# A helical minibinder against a minimal CRISPR polymerase domain

Target sequence: MKKMYAFFDGDNIGSTIEILLTEGQIEKASNLSKNIQIALTEIEGFLKSKKGIEIIILGGDDILISYSSLEKEEALLEDVKSRFLKRTGNTMSCGVSENLSEAIWNLHLAKLYGKNMIKGIK

Starting binder sequence: MSNEELREFFEAALETIEMAKGEQREEIKEVLREIAEEIEEKDSDEGEKKLKKIIDLILSYMDGEITLEELKEEVEKLLQ

The predicted pose of the binder on its target:
Amino acid sequence: MKKMYAFFDGDNIGSTIEILLTEGQIEKASNLSKNIQIALTEIEGFLKSKKGIEIIILGGDDILISYSSLEKEEALLEDVKSRFLKRTGNTMSCGVSENLSEAIWNLHLAKLYGKNMIKGIK
Amino acid sequence: MSNEELREFFEAALETIEMAKGEQREEIKEVLREIAEEIEEKDSDEGEKKLKKIIDLILSYMDGEITLEELKEEVEKLLQ
């Protein structure tokens, strides 16, 4: 069984917070920060409900998981993105590979291709 | 695309180029060419036309035609 990695990163989180603060919208920036924590907590519960998923990183706006096989892999990874979007109003990008360095590389490519996508699913 | 979004793209591209190892350098060139071609194949707005210009400058830098400092200067001119 080959091990897969999926590395998610929130899109535009830093710039969204910076814009809100620059415009004097401190409460909205604080709410976004809180909503990110809520989103990560909900995503943690979702991922733990699935057999065979290991959560390696869960913090800030980053999520790194590993798994050996997933039924409907793409749908599950899109569900993570959807849960984050629903709570925060921001999308996520994701890189996938059996090699962790390559998953990180795929995440960077997703960001260049316009964000809000998964790179590395065959 | 706003000038802020263009600057974020430029900075992300430079970071990705710094990470590139071996064949990844050619891969990022292909990614950039694909983005530029997509912009040319549609009715692009002014921000997208600026993005294409930034991409062309990045590719010139990667090919050794201009220096990193020259690249940064030209991109800054576009974003003023």

The target was a minimal CRISPR polymerase domain-containing protein from the Terrabacteria group, possibly just one domain of it. The site spanned two mostly helical stretches, Asn12 to Ile19 and Ile104 to Lys115. Helix 1 of the 80-residue binder reached both, while helix 2 lay along the target's Trp105, Leu109, Leu112 and Tyr113.

All structures and binding outcomes here came from computation, and none was measured. Each mutant was made from, and compared with, the best design up to that point, called the parent. Replacements always refer to the binder.

## Helix 1 near the target's Ser15 and Leu112

The p.Glu5Met mutant, set against the parent, was predicted to bind much more weakly. Binder Glu5 had no consistent contact with the target, yet with methionine there the complex could not be placed reliably. The contacts did not explain this loss.

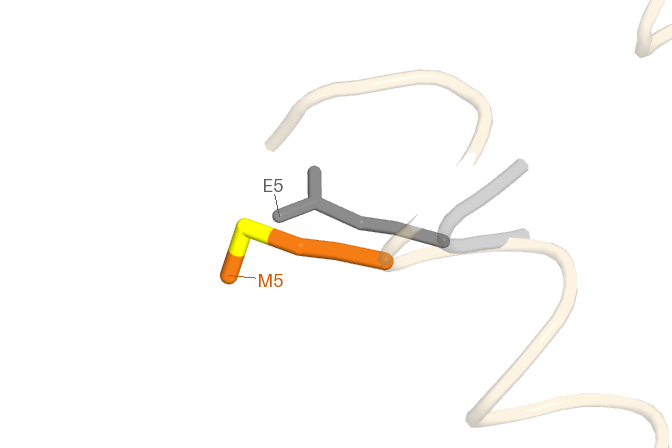
The p.Glu5Met replacement, with the old side chain gray and the new one orange; target residues, blue in these close-ups, are too distant to appear here. Dashes in these pictures mark polar contacts in a single prediction; the text counts only contacts that most of the models share.

With p.Glu8Leu and p.Ile35Ala, the binder was expected to hold the target far less strongly. Its Glu8 had hydrogen-bonded to the target's Ser15, and its Ile35 had grazed the target's Leu112. No dependable binding mode emerged. Leucine cannot make that side-chain hydrogen bond, a plausible cause, although the alanine may also have mattered.

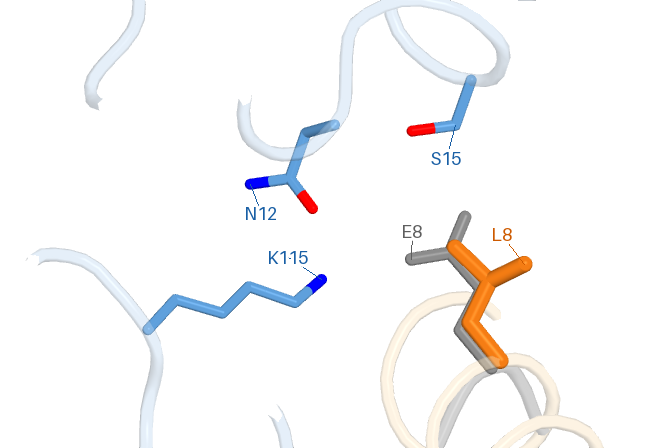
The p.Glu8Leu replacement, laid onto the parent's pose, with target Asn12, Ser15 and Lys115.

Predicted binding after p.Phe9Tyr, p.Glu15Ser and p.Ile28Val was about the same. Binder Tyr9 kept phenylalanine's packing against the target's Leu112 and added a hydrogen bond to its backbone. The shorter serine only brushed the target's His108, where glutamate had packed, and valine kept target Trp105 but lost Leu112. Gains and losses may have cancelled, and the parent was retained.

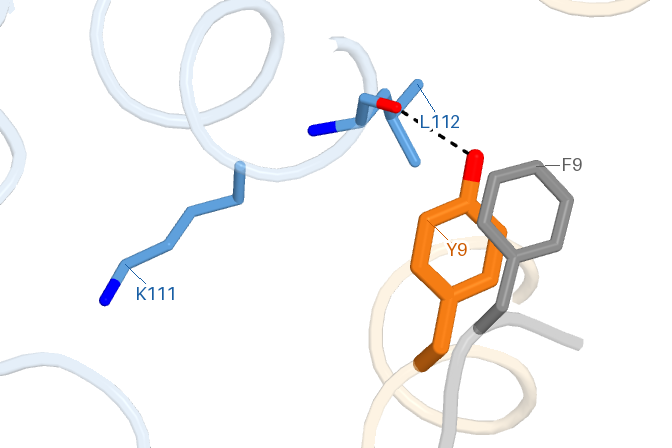
The p.Phe9Tyr replacement beside target Lys111 and Leu112.

For p.Ala12Val versus the parent, the prediction was stronger binding. Alanine had hardly reached the target's Leu112, whereas valine packed against it, and binder Met19 gained contact with target Trp105. The added nonpolar contact probably outweighed the loss of the binder's Glu8 hydrogen bond to Ser15 and its Glu15 packing on His108. This mutant became the parent.

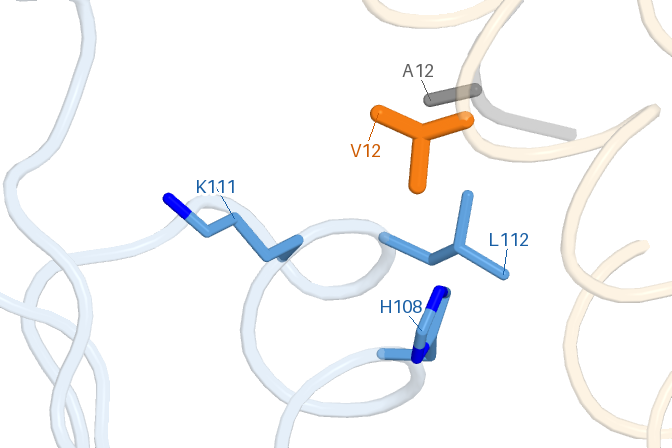
The p.Ala12Val replacement with target His108, Lys111 and Leu112.

Given p.Glu8Ile, the binder was predicted to bind much less strongly. In this parent, Glu8 formed a salt bridge with the target's Lys115; with isoleucine, the model found no convincing arrangement of the complex. This single replacement suggested that a hydrocarbon side chain was a poor match for such a polar, positively charged patch.

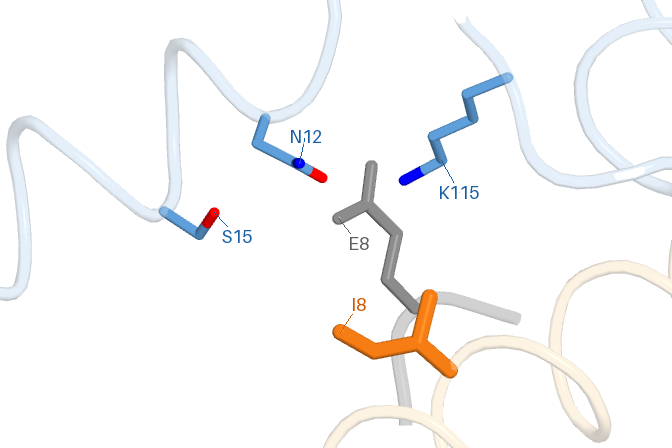
The p.Glu8Ile replacement near target Asn12, Ser15 and Lys115.

## The two ends of the interface

Modelled binding after p.Glu4Phe, p.Phe9Tyr and p.Val12Asp was stronger. Binder Glu4 had packed only on the target's Ile19, but the broad phenylalanine ring also covered Ser15, Glu18 and Thr22. Binder Tyr9 again added a hydrogen bond to the backbone of target Leu112. The new aspartate gave up valine's packing on Leu112 and lightly touched the target's His108, Lys111 and Lys115, a basic neighbourhood that might suit an acid.

Elsewhere, the binder's Glu8 regained its bond to Ser15, its Glu15 packed on His108 again, and its Thr16 hydrogen-bonded to that histidine, while its Glu27 stopped packing on Trp105. No single replacement could be credited, and all three were carried forward.

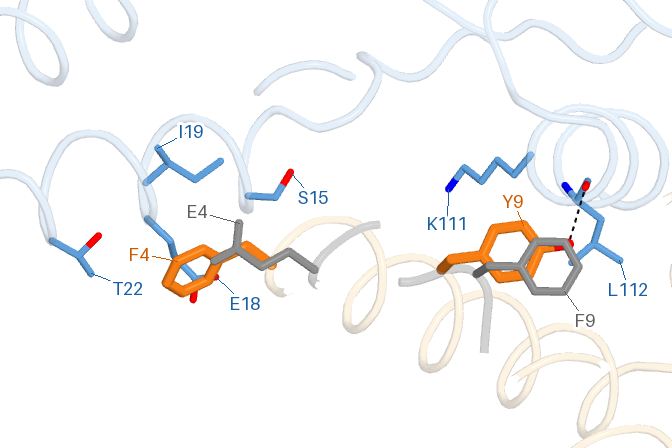
The p.Glu4Phe and p.Phe9Tyr replacements with target Ser15, Glu18, Ile19, Thr22, Lys111 and Leu112.

The mutant carrying p.Phe4Pro and p.Ile35Val was computed to bind more strongly than its parent. Proline lost the target's Thr22 but kept Ser15, Glu18 and Ile19, and its rigid ring is often well tolerated in the first turn of a helix. Valine packed on target Tyr113, which isoleucine had only skimmed, and binder Glu8 gained a hydrogen bond to the backbone of target Ser15. Either replacement may have improved the fit, and both entered the new parent.

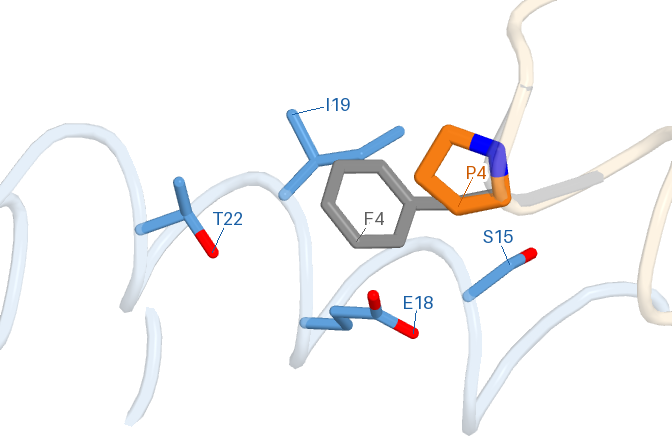
The p.Phe4Pro replacement facing target Ser15, Glu18, Ile19 and Thr22.

With p.Glu8Asn, p.Tyr9Val and p.Val35Ile, the binder was expected to bind far more weakly. Asparagine, shorter and uncharged, lost glutamate's hydrogen bonds to target Ser15 and its salt bridge with Lys115. Valine lost tyrosine's hold on target Leu112, and isoleucine no longer packed on Tyr113. The binder's Pro4 and Thr16 also shed contacts. Its Asp12 now paired with Lys115, apparently too little to offset these combined losses.

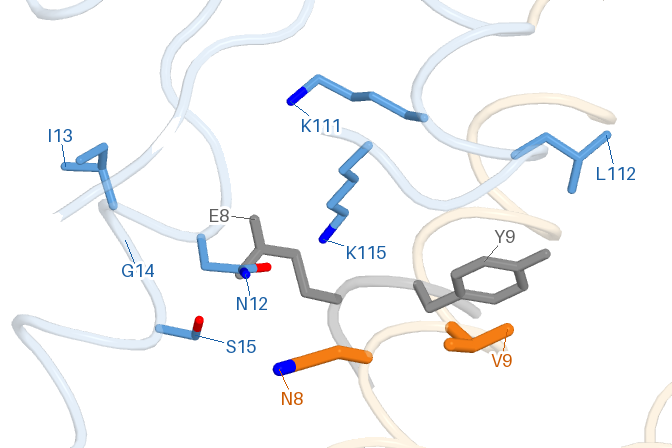
The p.Glu8Asn and p.Tyr9Val replacements with target residues including Asn12, Ser15, Leu112 and Lys115.

## Helix 2 along the target's Tyr113 and Trp105

Predicted binding after p.Glu34Asp was essentially unchanged. Glutamate had both packed on and hydrogen-bonded to the target's Tyr113. The shorter aspartate kept only the hydrogen bond, while binder Met19 picked up contact with target Trp105. The parent stayed.

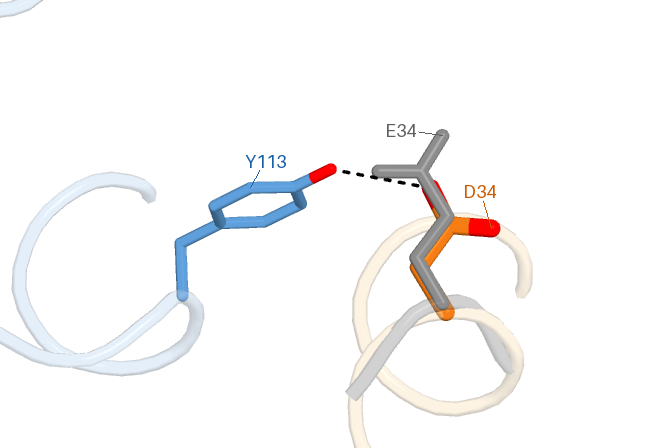
The p.Glu34Asp replacement next to target Tyr113.

For p.Glu34Val versus the parent, computed binding was roughly equivalent. Valine did the reverse of aspartate, keeping the packing on target Tyr113 without the hydrogen bond. A tyrosine offers both a ring and a hydroxyl, and either kind of contact seemed sufficient here. Glutamate was retained.

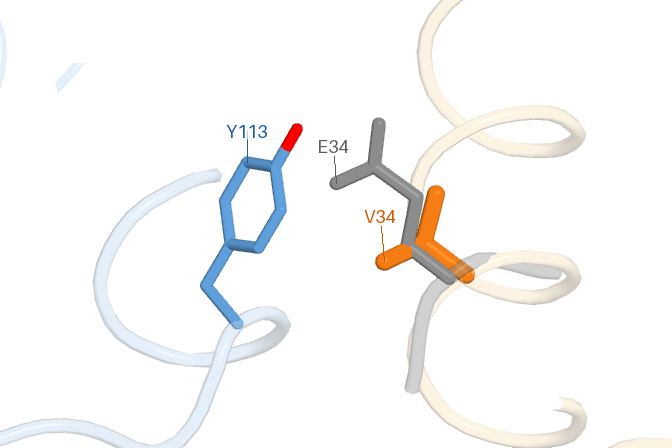
The p.Glu34Val replacement next to target Tyr113.

Carrying p.Gln24Ile, the binder was predicted to bind much less strongly. Glutamine had lain against the target's Trp105, whereas isoleucine made no lasting contact. The binder also lost its Glu27 hydrogen bond to Trp105, its Thr16 packing on Leu112 and its Pro4 packing on Ile19. The branched side chain may have been unable to follow the tryptophan ring, shifting the whole binder despite being more hydrophobic.

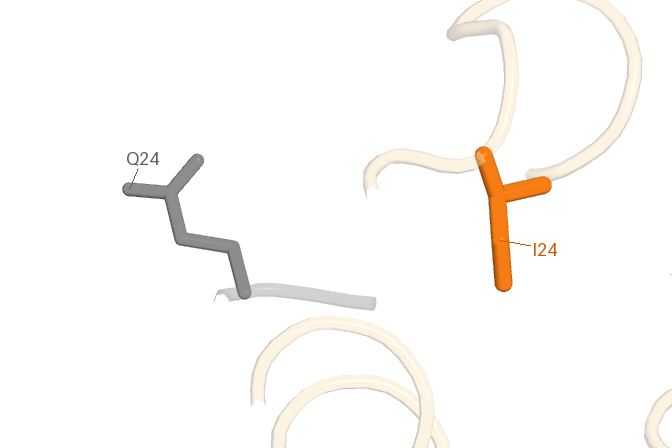
The p.Gln24Ile replacement, with the parent laid onto the new pose and no target residue near enough to show.

Modelled binding after p.Glu5Thr, p.Gln24Glu and p.Val31Met was much weaker. Threonine hydrogen-bonded to target Ser15, which Glu5 had only grazed. The new glutamate still packed on target Trp105, and methionine, like valine, packed on Leu112 and Tyr113. These contacts left the decline unexplained, although binder positions 5 and 24 had each already proved sensitive alone.

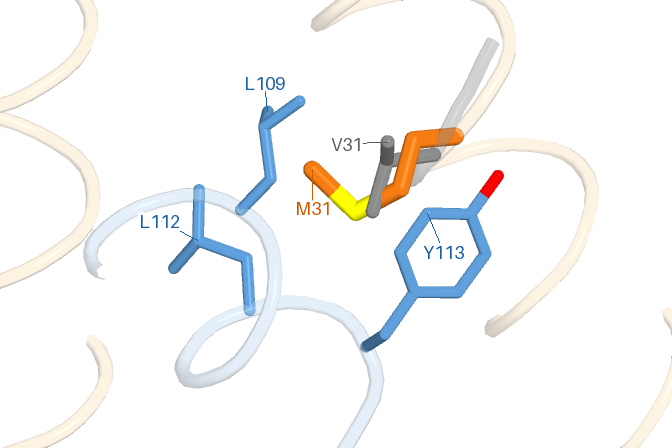
The p.Val31Met replacement with target Leu109, Leu112 and Tyr113.

The p.Ile28Val mutant was predicted to be about equivalent to the parent. Both side chains packed on the target's Trp105, so isoleucine's extra carbon appeared dispensable, in keeping with the earlier mutant that included this valine. The parent was kept.

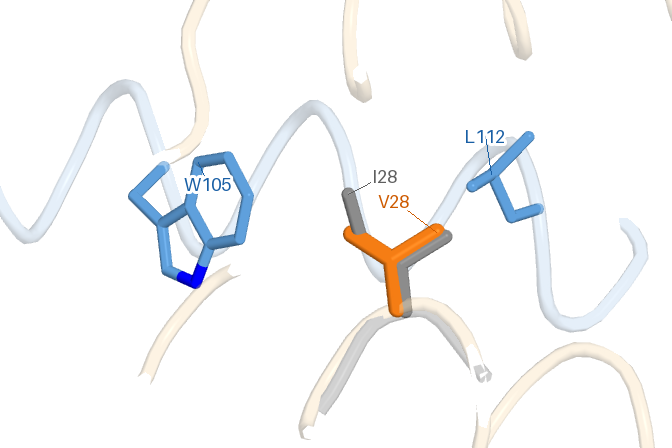
The p.Ile28Val replacement with target Trp105 and Leu112.

## Helix 1 and the adjoining loop near the target's His108

With p.Ala13Arg, p.Met19Leu and p.Val35Thr, the binder was expected to bind far less strongly. Arginine packed on target Leu112, which alanine had scarcely touched, and leucine preserved methionine's contact with His108. The more polar threonine lost valine's contact with target Tyr113. Binder Tyr9 lost both its packing and its hydrogen bond at Leu112, perhaps crowded out by the arginine, and binder Glu15 left His108. New contacts with the target's Asn12, Glu18 and Ile19 evidently did not compensate.

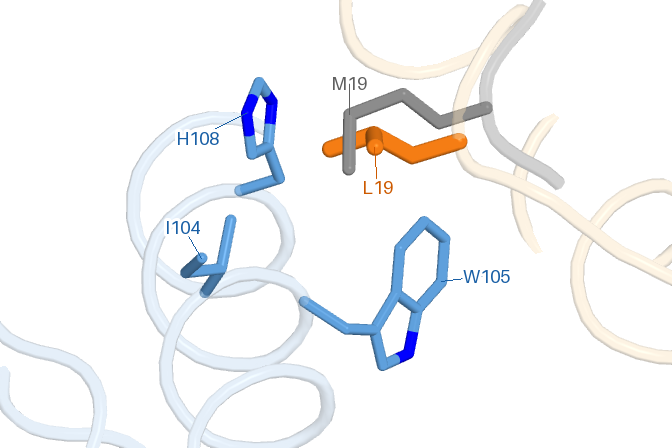
The p.Met19Leu replacement with target Ile104, Trp105 and His108.

Computed binding after p.Pro4Leu and p.Ala20Val was much weaker. Leucine kept only the target's Ile19, giving up proline's contacts with Ser15 and Glu18. In the loop, valine packed on target Trp105 as alanine had. The binder's Asp12 gained a salt bridge with Lys115 and its helix 2 gained some packing, but its Glu15 left His108 and its Thr16 left Leu112. Either replacement may have shifted helix 1.

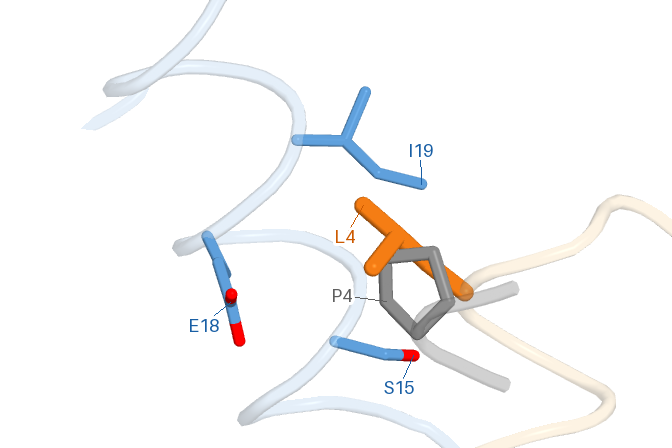
The p.Pro4Leu replacement facing target Ser15, Glu18 and Ile19.

For p.Ala13Gly with p.Glu15Asp, predicted binding roughly matched the parent's. Glycine, like alanine, only brushed target Leu112. Aspartate lost glutamate's packing on target His108, while binder Met19 gained contact with Trp105. As with serine earlier, shortening binder residue 15 seemed tolerable, and the parent stood.

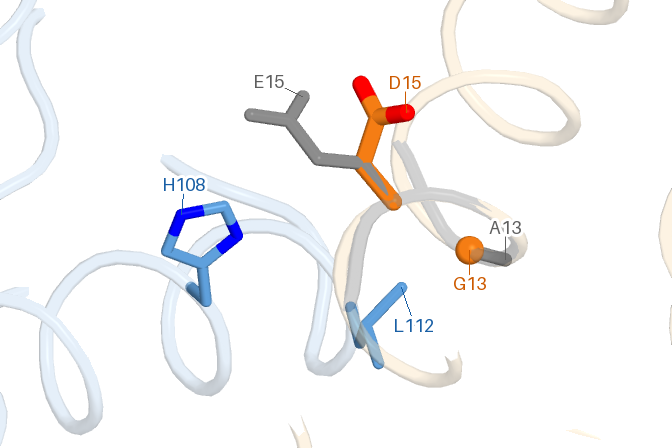
The p.Ala13Gly and p.Glu15Asp replacements with target His108 and Leu112.

## The interface as a whole

The best design differed from the start by p.Glu4Pro, p.Phe9Tyr, p.Ala12Asp and p.Ile35Val. It was predicted to bind much more strongly than the starting binder, and its interface was modelled with confidence.

Final binder sequence: MSNPELREYFEDALETIEMAKGEQREEIKEVLREVAEEIEEKDSDEGEKKLKKIIDLILSYMDGEITLEELKEEVEKLLQ

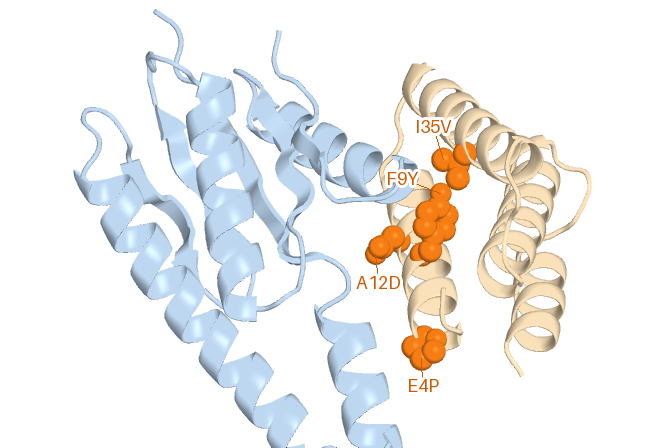
The final complex, with the target pale blue, the binder pale orange and the side chains that differ from the start as orange spheres.

On helix 1, the predictions favored glutamate at binder position 8, long and charged enough to link the target's Ser15 and Lys115. They also favored a combination of proline at 4 against target Ser15, Glu18 and Ile19, tyrosine at 9 against Leu112 and its backbone, and aspartate at 12, though none of these was tested alone.

The target's Trp105, His108, Leu112 and Tyr113 formed the main packing surface. The favored design covered it with Thr16, Met19 and Ala20, an unbranched, neutral Gln24, a hydrogen-bonding Glu27, and compact hydrophobic residues at 28, 31 and 35. Binder position 34 accepted either an acid or valine, and position 15 appeared to tolerate shorter polar residues.

The clearest things to avoid, by prediction, were methionine at binder position 5 and isoleucine at 8 or 24. Other uncharged residues at 8, valine at 9, arginine at 13 and larger residues at 20 or 31 were also suspect, but appeared only alongside other replacements.